Researcher: The target is a SnoaL-like domain-containing protein from Actinomycetes: MARLERVEAELALQRLAHNYCVAADGRDLPLWRSVWASEAVWETSADPDYIFTGIDAICVAVQRQWETFPVMQHGTVNQVLDIGSGSATGRCDVIIHVQLPDGGWITGGGTYEDRYERSDSGWRIGRRRVTAAFDLGPLSEVRP

The starting nanobody, numbered sequentially along its chain, is: EVQLVESGGGLVQAGGSLRLSCVASGIKLSNFLLAWYRQPPGNERDWVATILRRRKNYADSVKGRFTVSRDNAKNTLYLQMNSLEPEDTATYYCWDYPKHIWGQGTLVTVSS

The predicted pose of the binder on its target:
């Protein structure tokens, strides 16, 4: 990969991480669809019930989040990329603030472990896997 | 077949108690977010109680009278309702995120 092409890929992949957050938080379905490859996999946890395959399922899943959580704010930082020809992998950390159906709030975070794909339309997320997820706040019950 | 089935409703006198059950089949109950809602006759569905992981929250109108709980071995969500008032009359529904599914509901009627 030429040096200029690699720099352009790094900038594009950074924008992709931003657009994921902007689309989710702003309830922007067209922008959300533009983030994902058509065959993408969104793994919001290791539980199979929280794994969404294909862009249509991913769009349904985020709309269910919009129906559930009145407010969301995502921020991603610490992006590290390994860029190949036509594909890339990466990781970033996420910080979230989410309003719950009961009006309460959580702050949490985790790590995104990603695969990216290049097509004629640009770079897209091929798989985003959430790992090391946590939330912050007082616990009212015994912890394991 | 994936479904949630509520039960335990019925007619009860004001001041009485009922325990509602919501049994999940075809899925495991969410380890993240579960809720009870109710729909009073002729009104919209209102939030009643939430379990977020192990944290429990309640609508002001039921706080201190209702208790939400779960039994993972039975794949069941419960709502213990004490000191019932006529204003608690409604069809009660359980709800599971992320599956975003509702049960058929169980009717609670509180007579004065």
């Amino acid at each position: 990969m030429a040096r200029l092409e690699r720099v352009e890929a790094e900038l594009a992949l950074q924008r992709l991480a931003h657009n994921y957050c902007v689309a989710a938080d702003g309830r922007d379905l067209p922008l959300w669809r533009s983030v994902w490859a058509s065959e993408a996999v969104w793994e919001t946890s290791a539980d199979p019930d929280y794994i969404f395959t294909g862009i249509d399922a991913i769009c349904v899943a985020v709309q269910r989040q919009w129906e559930t959580f009145p407010v969301m704010q995502h921020g991603t930082v610490n992006q590290v990329l390994d860029i190949g020809s036509g594909s890339a992998t990466g990781r970033c950390d996420v910080i979230i603030h989410v309003q719950l159906p009961d009006g309460g709030w959580i702050t949490g975070g985790g790590t995104y472990e990603d695969r990216y794909e290049r097509s004629d339309s640009g770079w897209r997320i091929g798989r985003r896997r959430v790992t090391a997820a946590f939330d912050l706040g007082p616990l009212s019950e015994v912890r394991p | 077949e994936v479904q949630l089935v509520e039960s335990g409703g019925g007619l009860v006198q004001a001041g009485g108690s009922l325990r509602l059950s919501c049994v999940a089949s075809g899925i495991k109950l969410s380890n993240f977010l579960l809720a009870w809602y109710r729909q009073p006759p002729g009104n919209e569905r209102d939030w009643v109680a939430t379990i977020l992981r192990r944290r429990k929250n309640y609508a002001d109108s039921v706080k201190g009278r209702f208790t939400v709980s779960r039994d993972n071995a039975k794949n069941t969500l419960y709502l213990q309702m004490n000191s019932l008032e006529p204003e608690d009359t409604a069809t009660y529904y359980c709800w599971d995120y992320p599956k975003h599914i509702w049960g058929q509901g169980t009717l609670v009627t509180v007579s004065s």

Modeller: Every structure and binding effect discussed here is computed, not measured.

Researcher: I'm planning two CDR3 mutations: phenylalanine in place of Pro98, which rests on target Tyr50, and arginine in place of His100, which lies against target Arg64 and Glu67. What happens to binding?

Modeller: Predicted binding increases greatly, and the pair becomes the baseline. Phe98 reaches target Asp49, Tyr50 and Phe52. Arg100 stays against Arg64, forms a salt bridge with Glu67 and hydrogen-bonds to target Thr68. Aromatic packing and charge pairing may both help.

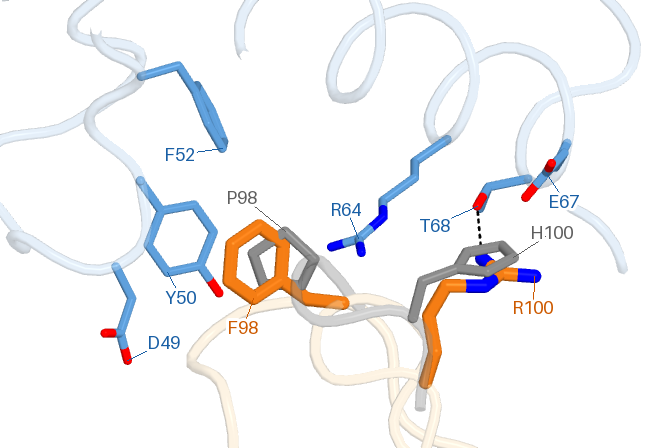
Phenylalanine in place of Pro98 and arginine in place of His100 near target Tyr50, Phe52 and Glu67, with old side chains gray, new ones orange and target residues blue. In every panel, a dashed line is a polar contact in that particular model; the discussion ignores those that don't recur across predictions.

Researcher: Ile27 in CDR1 has no consistent target contact. Does valine in its place leave binding unchanged?

Modeller: Yes, essentially unchanged in the prediction, so the baseline stands. Valine makes no lasting contact either.

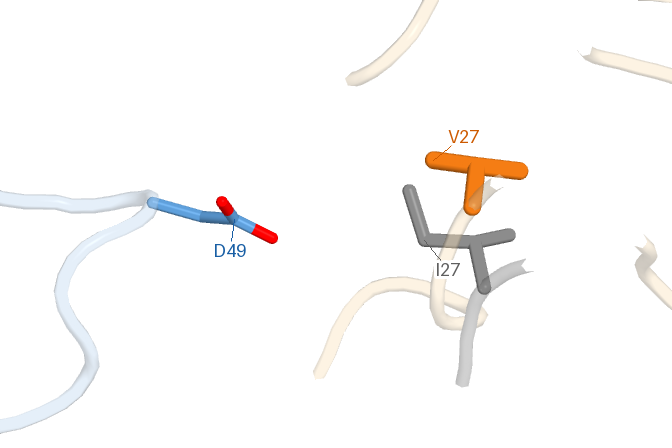
Valine in place of Ile27, with target Asp49.

Researcher: Would valine in place of Phe98, which touches target Asp49, Tyr50 and Phe52, be a gain or a loss?

Modeller: A large predicted loss, with no reliable binding pose. Short, branched valine probably cannot span that surface. Phe98 stays.

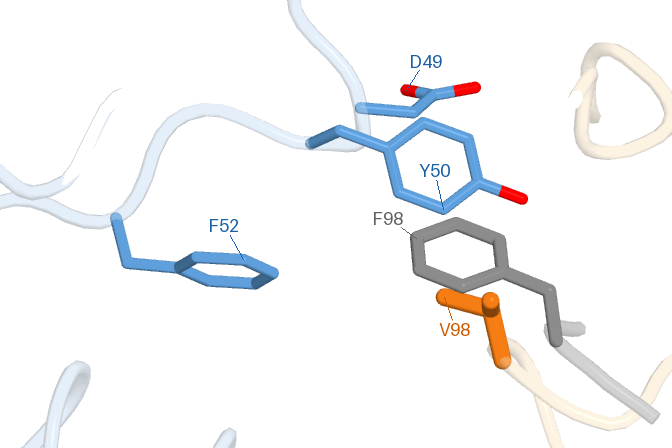
Valine in place of Phe98, with target Asp49, Tyr50 and Phe52.

Researcher: Next I'm planning valine in place of CDR1's Ser30, which grazes target Tyr50, and histidine in place of CDR2's Thr50, which sits against target Asp102. What happens?

Modeller: Predicted binding decreases sharply, so neither is kept. Val30 touches target Asp47, and His50 meets target Leu100 and Asp102, but binder Asn57 loses its hydrogen bond to Asp102. Histidine may crowd that spot.

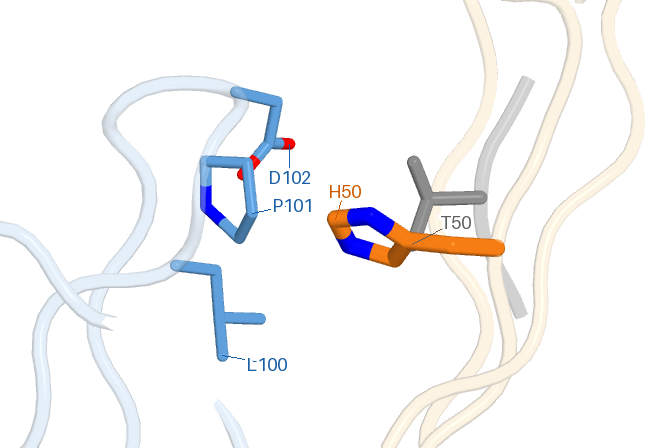
Histidine in place of Thr50, with target Leu100, Pro101 and Asp102.

Researcher: Does tryptophan in place of Ser30, again with histidine in place of Thr50, leave binding unchanged?

Modeller: No, modelled binding falls far below the baseline. Trp30 hydrogen-bonds to target Asp47, yet binder Asn57 lets go of target Asp102 entirely. Histidine is the common suspect, though it never appears alone.

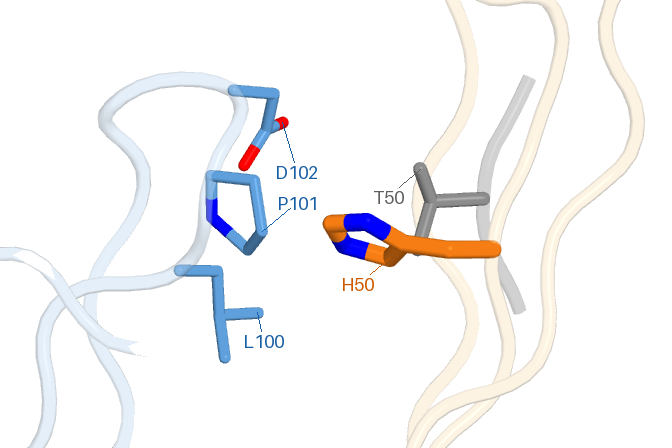
Histidine in place of Thr50 in the Trp30 variant, with target Leu100, Pro101 and Asp102.

Researcher: Phe32 in CDR1 leans on target Phe69. Would glycine in its place be a gain or a loss?

Modeller: A predicted gain, and it joins the baseline. Gly32 only brushes target Tyr50, while binder Phe98 shifts from target Asp49 and Phe52 onto Thr68 and Phe69. Binder Arg55 also reaches target Ile106. Removing the ring perhaps lets the loops settle better.

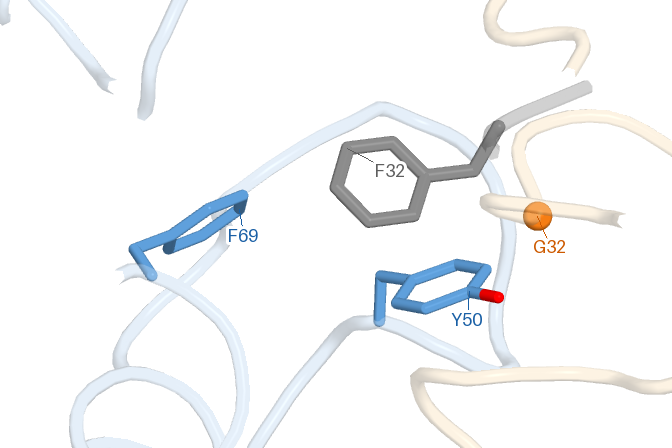
Glycine in place of Phe32, with target Tyr50 and Phe69.

Researcher: I'm planning arginine in place of CDR3's Tyr97, which lies on target Thr68 and Pro101. What happens to binding?

Modeller: It is predicted to decrease greatly, so Tyr97 stays. Arginine touches the same residues, leaving the drop unexplained by contacts. Its charge may be unwelcome on this uncharged patch.

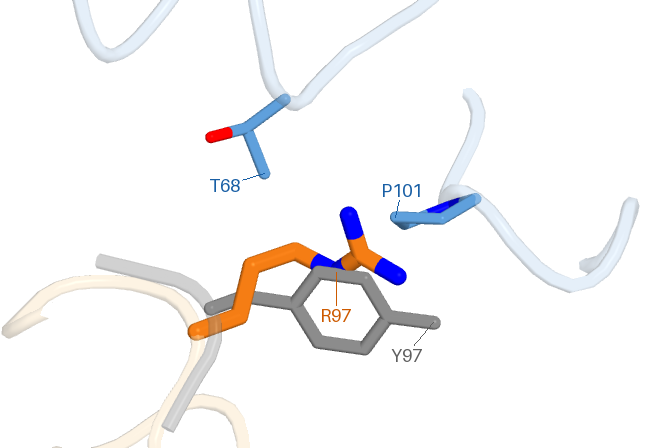
Arginine in place of Tyr97, with target Thr68 and Pro101.

Researcher: CDR2's Arg53 forms a salt bridge with target Asp135, and binder Arg100 now just rests on target Arg64. Is binding unchanged with histidine in place of Arg53 and tyrosine in place of Arg100?

Modeller: No, computed binding goes down steeply, and both are dropped. Tyr100 still meets Arg64, but His53 hardly reaches Asp135, and binder Arg55 leaves target Ile106. Shedding two positive charges against an acidic target could be the cost.

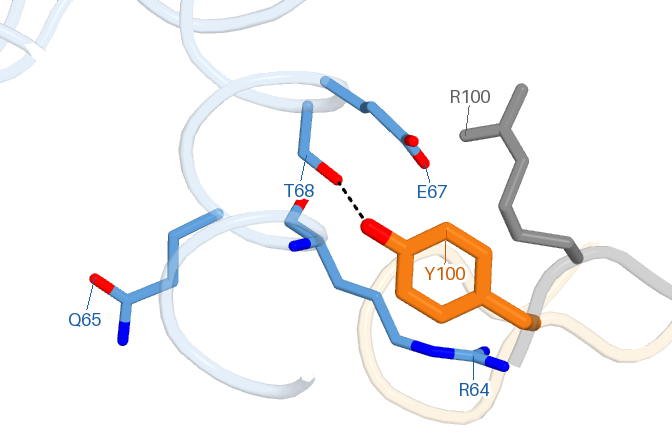
Tyrosine in place of Arg100, with target Arg64, Gln65, Glu67 and Thr68.

Researcher: Binder Tyr97 and Phe98 together cover target Tyr50, Thr68, Phe69 and Pro101. Would threonine in place of Tyr97 and glutamine in place of Phe98 be a gain or a loss?

Modeller: A large predicted loss, and the baseline holds. No convincing pose emerges, probably because smaller polar side chains suit this largely hydrophobic surface poorly.

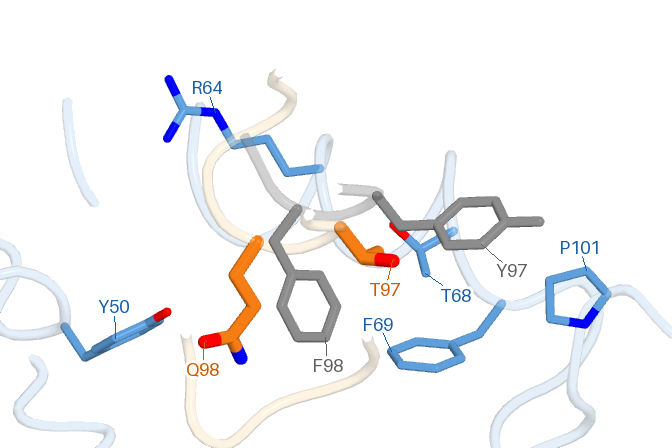
Threonine in place of Tyr97 and glutamine in place of Phe98, with target Tyr50, Thr68, Phe69 and Pro101.

Researcher: In CDR2, I'm planning aspartate in place of Thr50, beside target Asp102, and methionine in place of Leu52, which touches target Ile106. What happens?

Modeller: Expected binding decreases sharply, so neither is carried forward. Met52 keeps the Ile106 contact, but Asp50 puts a negative charge next to Asp102, and binder Arg53 loses its salt bridge. Repulsion is a plausible cause.

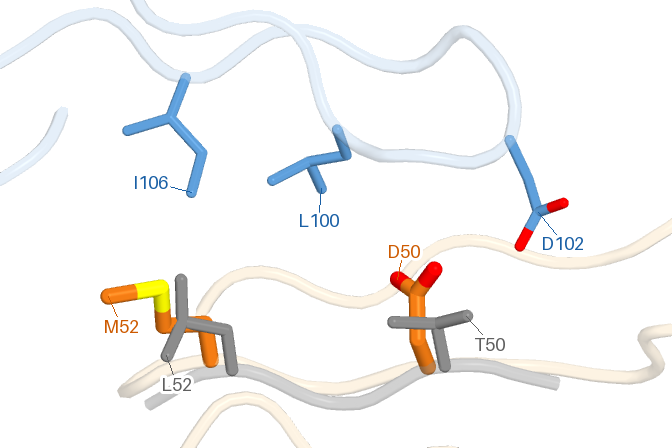
Aspartate in place of Thr50 and methionine in place of Leu52, with target Leu100, Asp102 and Ile106.

Researcher: Does leucine in place of Phe98, currently against target Tyr50, Thr68 and Phe69, leave binding unchanged?

Modeller: Yes, predicted binding is about the same, and the baseline keeps phenylalanine. Leucine reaches all three residues, suggesting that hydrophobic reach matters more than aromaticity.

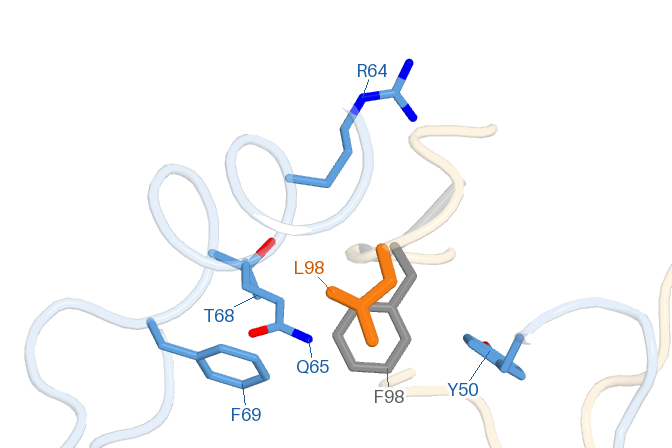
Leucine in place of Phe98, with target Tyr50, Thr68 and Phe69.

Researcher: CDR1's Lys28 skims target Asp49. CDR2's Arg55 lies on target Leu100 and Ile106 and forms a salt bridge with Asp102. Would serine in place of Lys28 and tyrosine in place of Arg55 be a gain or a loss?

Modeller: A predicted gain, and both enter the baseline. Ser28 lightly touches target Asp47 and Asp49. Tyr55 covers Leu100, Asp102 and Ile106, and both it and binder Thr50 hydrogen-bond to Asp102. A ring with a hydroxyl seems suited to this mixed surface, although serine may contribute.

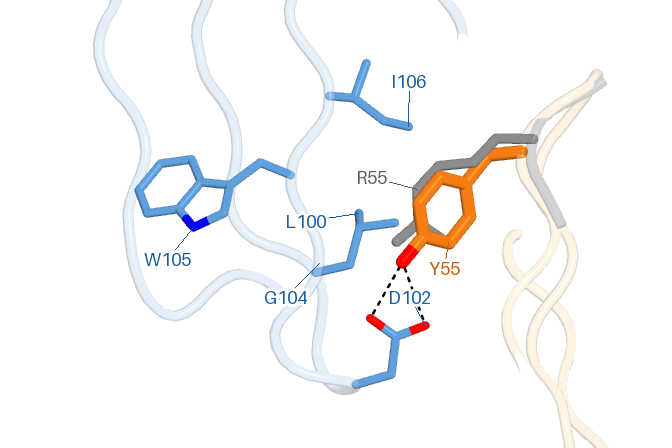
Tyrosine in place of Arg55, with target Leu100, Asp102 and Ile106.

Researcher: I'm planning arginine in place of Thr50, now hydrogen-bonded to target Asp102, and valine in place of Phe98, which touches target Tyr50, Thr68, Phe69 and, through a backbone hydrogen bond, Arg64. What happens?

Modeller: Predicted binding decreases greatly, with no dependable pose, so both are discarded. Valine alone did this earlier, so the round says little about arginine.

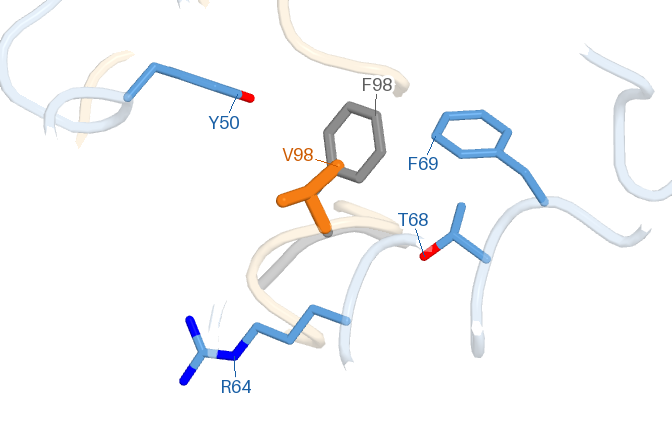
Valine in place of Phe98, with target Tyr50, Arg64, Thr68 and Phe69.

Researcher: Binder Arg53 pairs with target Asp135, and Tyr55 covers target Leu100, Asp102 and Ile106. Do methionine in place of Arg53 and aspartate in place of Tyr55 leave binding unchanged?

Modeller: No, modelled binding goes far down, and the baseline remains. Met53 touches target Phe134 and Asp135 without a salt bridge. Asp55 keeps Ile106 but sits near Asp135, and binder Asn57 loses its hydrogen bond to Asp102. Lost packing and repulsion probably combine.

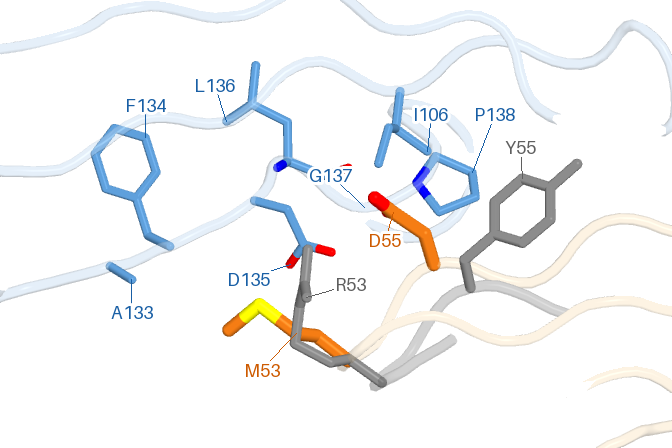
Methionine in place of Arg53 and aspartate in place of Tyr55, with target Ile106, Phe134 and Asp135.

Researcher: Would proline in place of Tyr97, which touches target Thr68 and Pro101, be a gain or a loss?

Modeller: Neither one in the prediction, so Tyr97 stays. Proline retains only Thr68, while binder Phe98 moves toward target Phe52, Arg64 and Gln65. Position 97 apparently needs no aromatic ring.

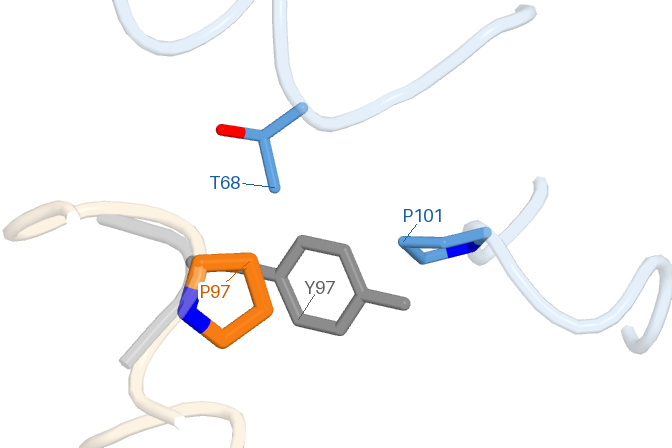
Proline in place of Tyr97, with target Thr68 and Pro101.

Researcher: I'm planning glycine in place of Arg53, the salt-bridge partner of target Asp135. What happens to binding?

Modeller: Predicted binding stays put, as does the baseline. Glycine makes no steady contact, but neighbouring binder Arg54 takes over the bridge, which likely compensates.

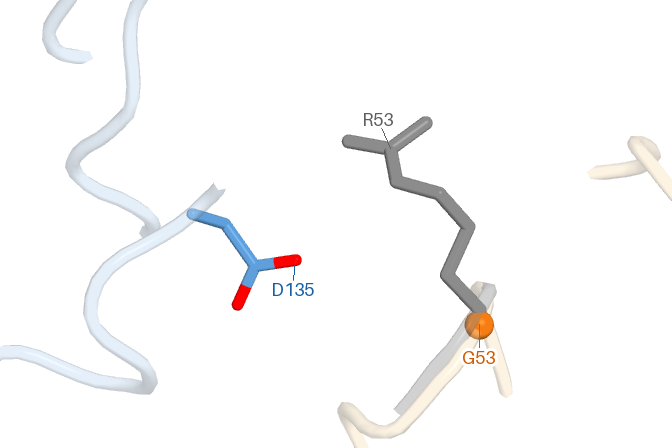
Glycine in place of Arg53, with target Asp135.

Researcher: Does valine in place of CDR1's Leu33, which touches target Pro101, leave binding unchanged?

Modeller: No, predicted binding goes up, and valine joins the baseline. Val33 contacts target Thr68, Phe69 and Pro101, while binder Phe98 trades Thr68 and Phe69 for target Phe52, Ala61 and Arg64. The shorter side chain seems to let both fit snugly.

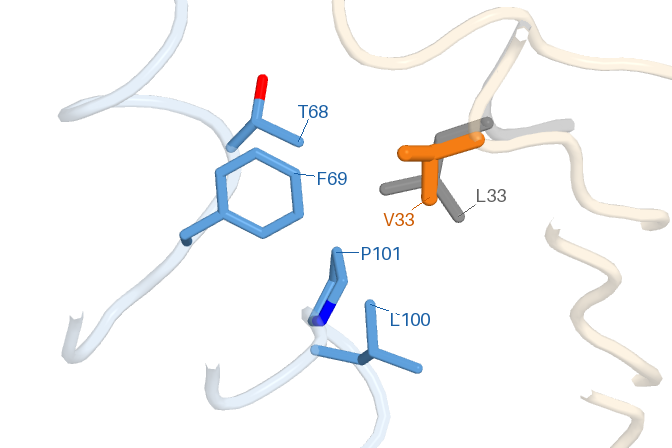
Valine in place of Leu33, with target Thr68, Phe69 and Pro101.

Researcher: Would isoleucine in place of that Val33, plus lysine in place of CDR2's Arg54, which lies against the like-charged target Arg143, be a gain or a loss?

Modeller: Neither, by the prediction, so the baseline stands. Ile33 touches target Leu100 and Pro101 but leaves Thr68 and Phe69, and Lys54 has no stable contact. Lost packing and relieved repulsion might cancel.

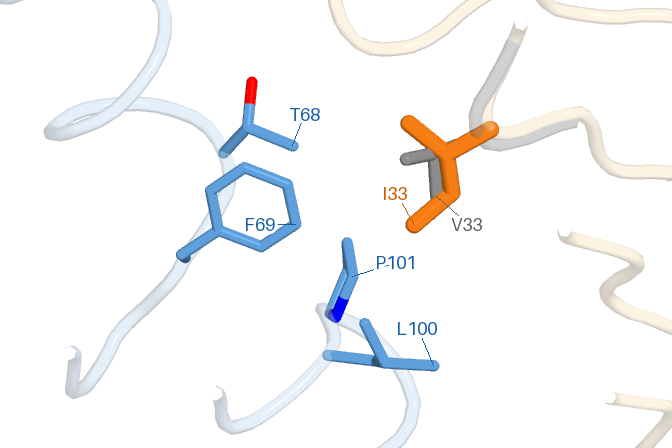
Isoleucine in place of Val33, with target Thr68, Phe69, Leu100 and Pro101.

Researcher: Which design is best overall?

Modeller: The one carrying Ser28, Gly32, Val33, Tyr55, Phe98 and Arg100, predicted to bind far better than the start: EVQLVESGGGLVQAGGSLRLSCVASGISLSNGVLAWYRQPPGNERDWVATILRRYKNYADSVKGRFTVSRDNAKNTLYLQMNSLEPEDTATYYCWDYFKRIWGQGTLVTVSS

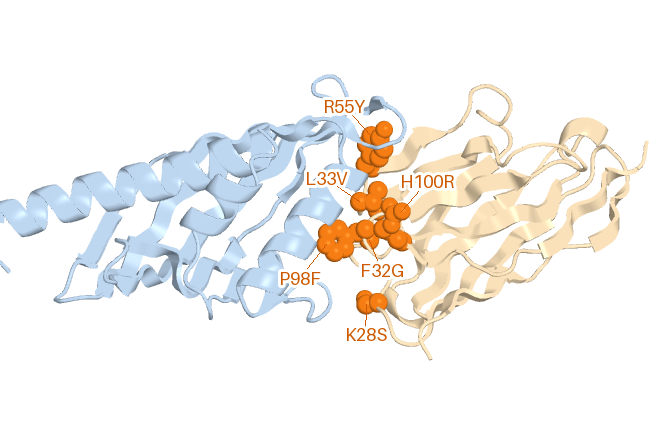
The final complex, with the target pale blue, the binder pale orange and side chains differing from the start as orange spheres.

Researcher: What does this target want from a binder?

Modeller: The predictions favor a large hydrophobic side chain, phenylalanine or leucine, at binder position 98, against target Tyr50 and the nearby helix. They favor glycine at 32 and a compact hydrophobic residue at 33, near target Thr68, Phe69 and Pro101.

In CDR2, the favored design has Leu52 and Tyr55 on target Ile106, with Thr50, Tyr55 and Asn57 hydrogen-bonding to target Asp102. Positive binder residues meet the target's acids: Lys99 at Asp49, Arg100 at Glu67, and an arginine at 53 or 54 at Asp135.

The predictions argue against valine at binder position 98 and arginine at 97. Less certainly, since these came in pairs, avoid bulky residues at 50, polar replacements across 97 and 98, and negative charges near target Asp102 or Asp135.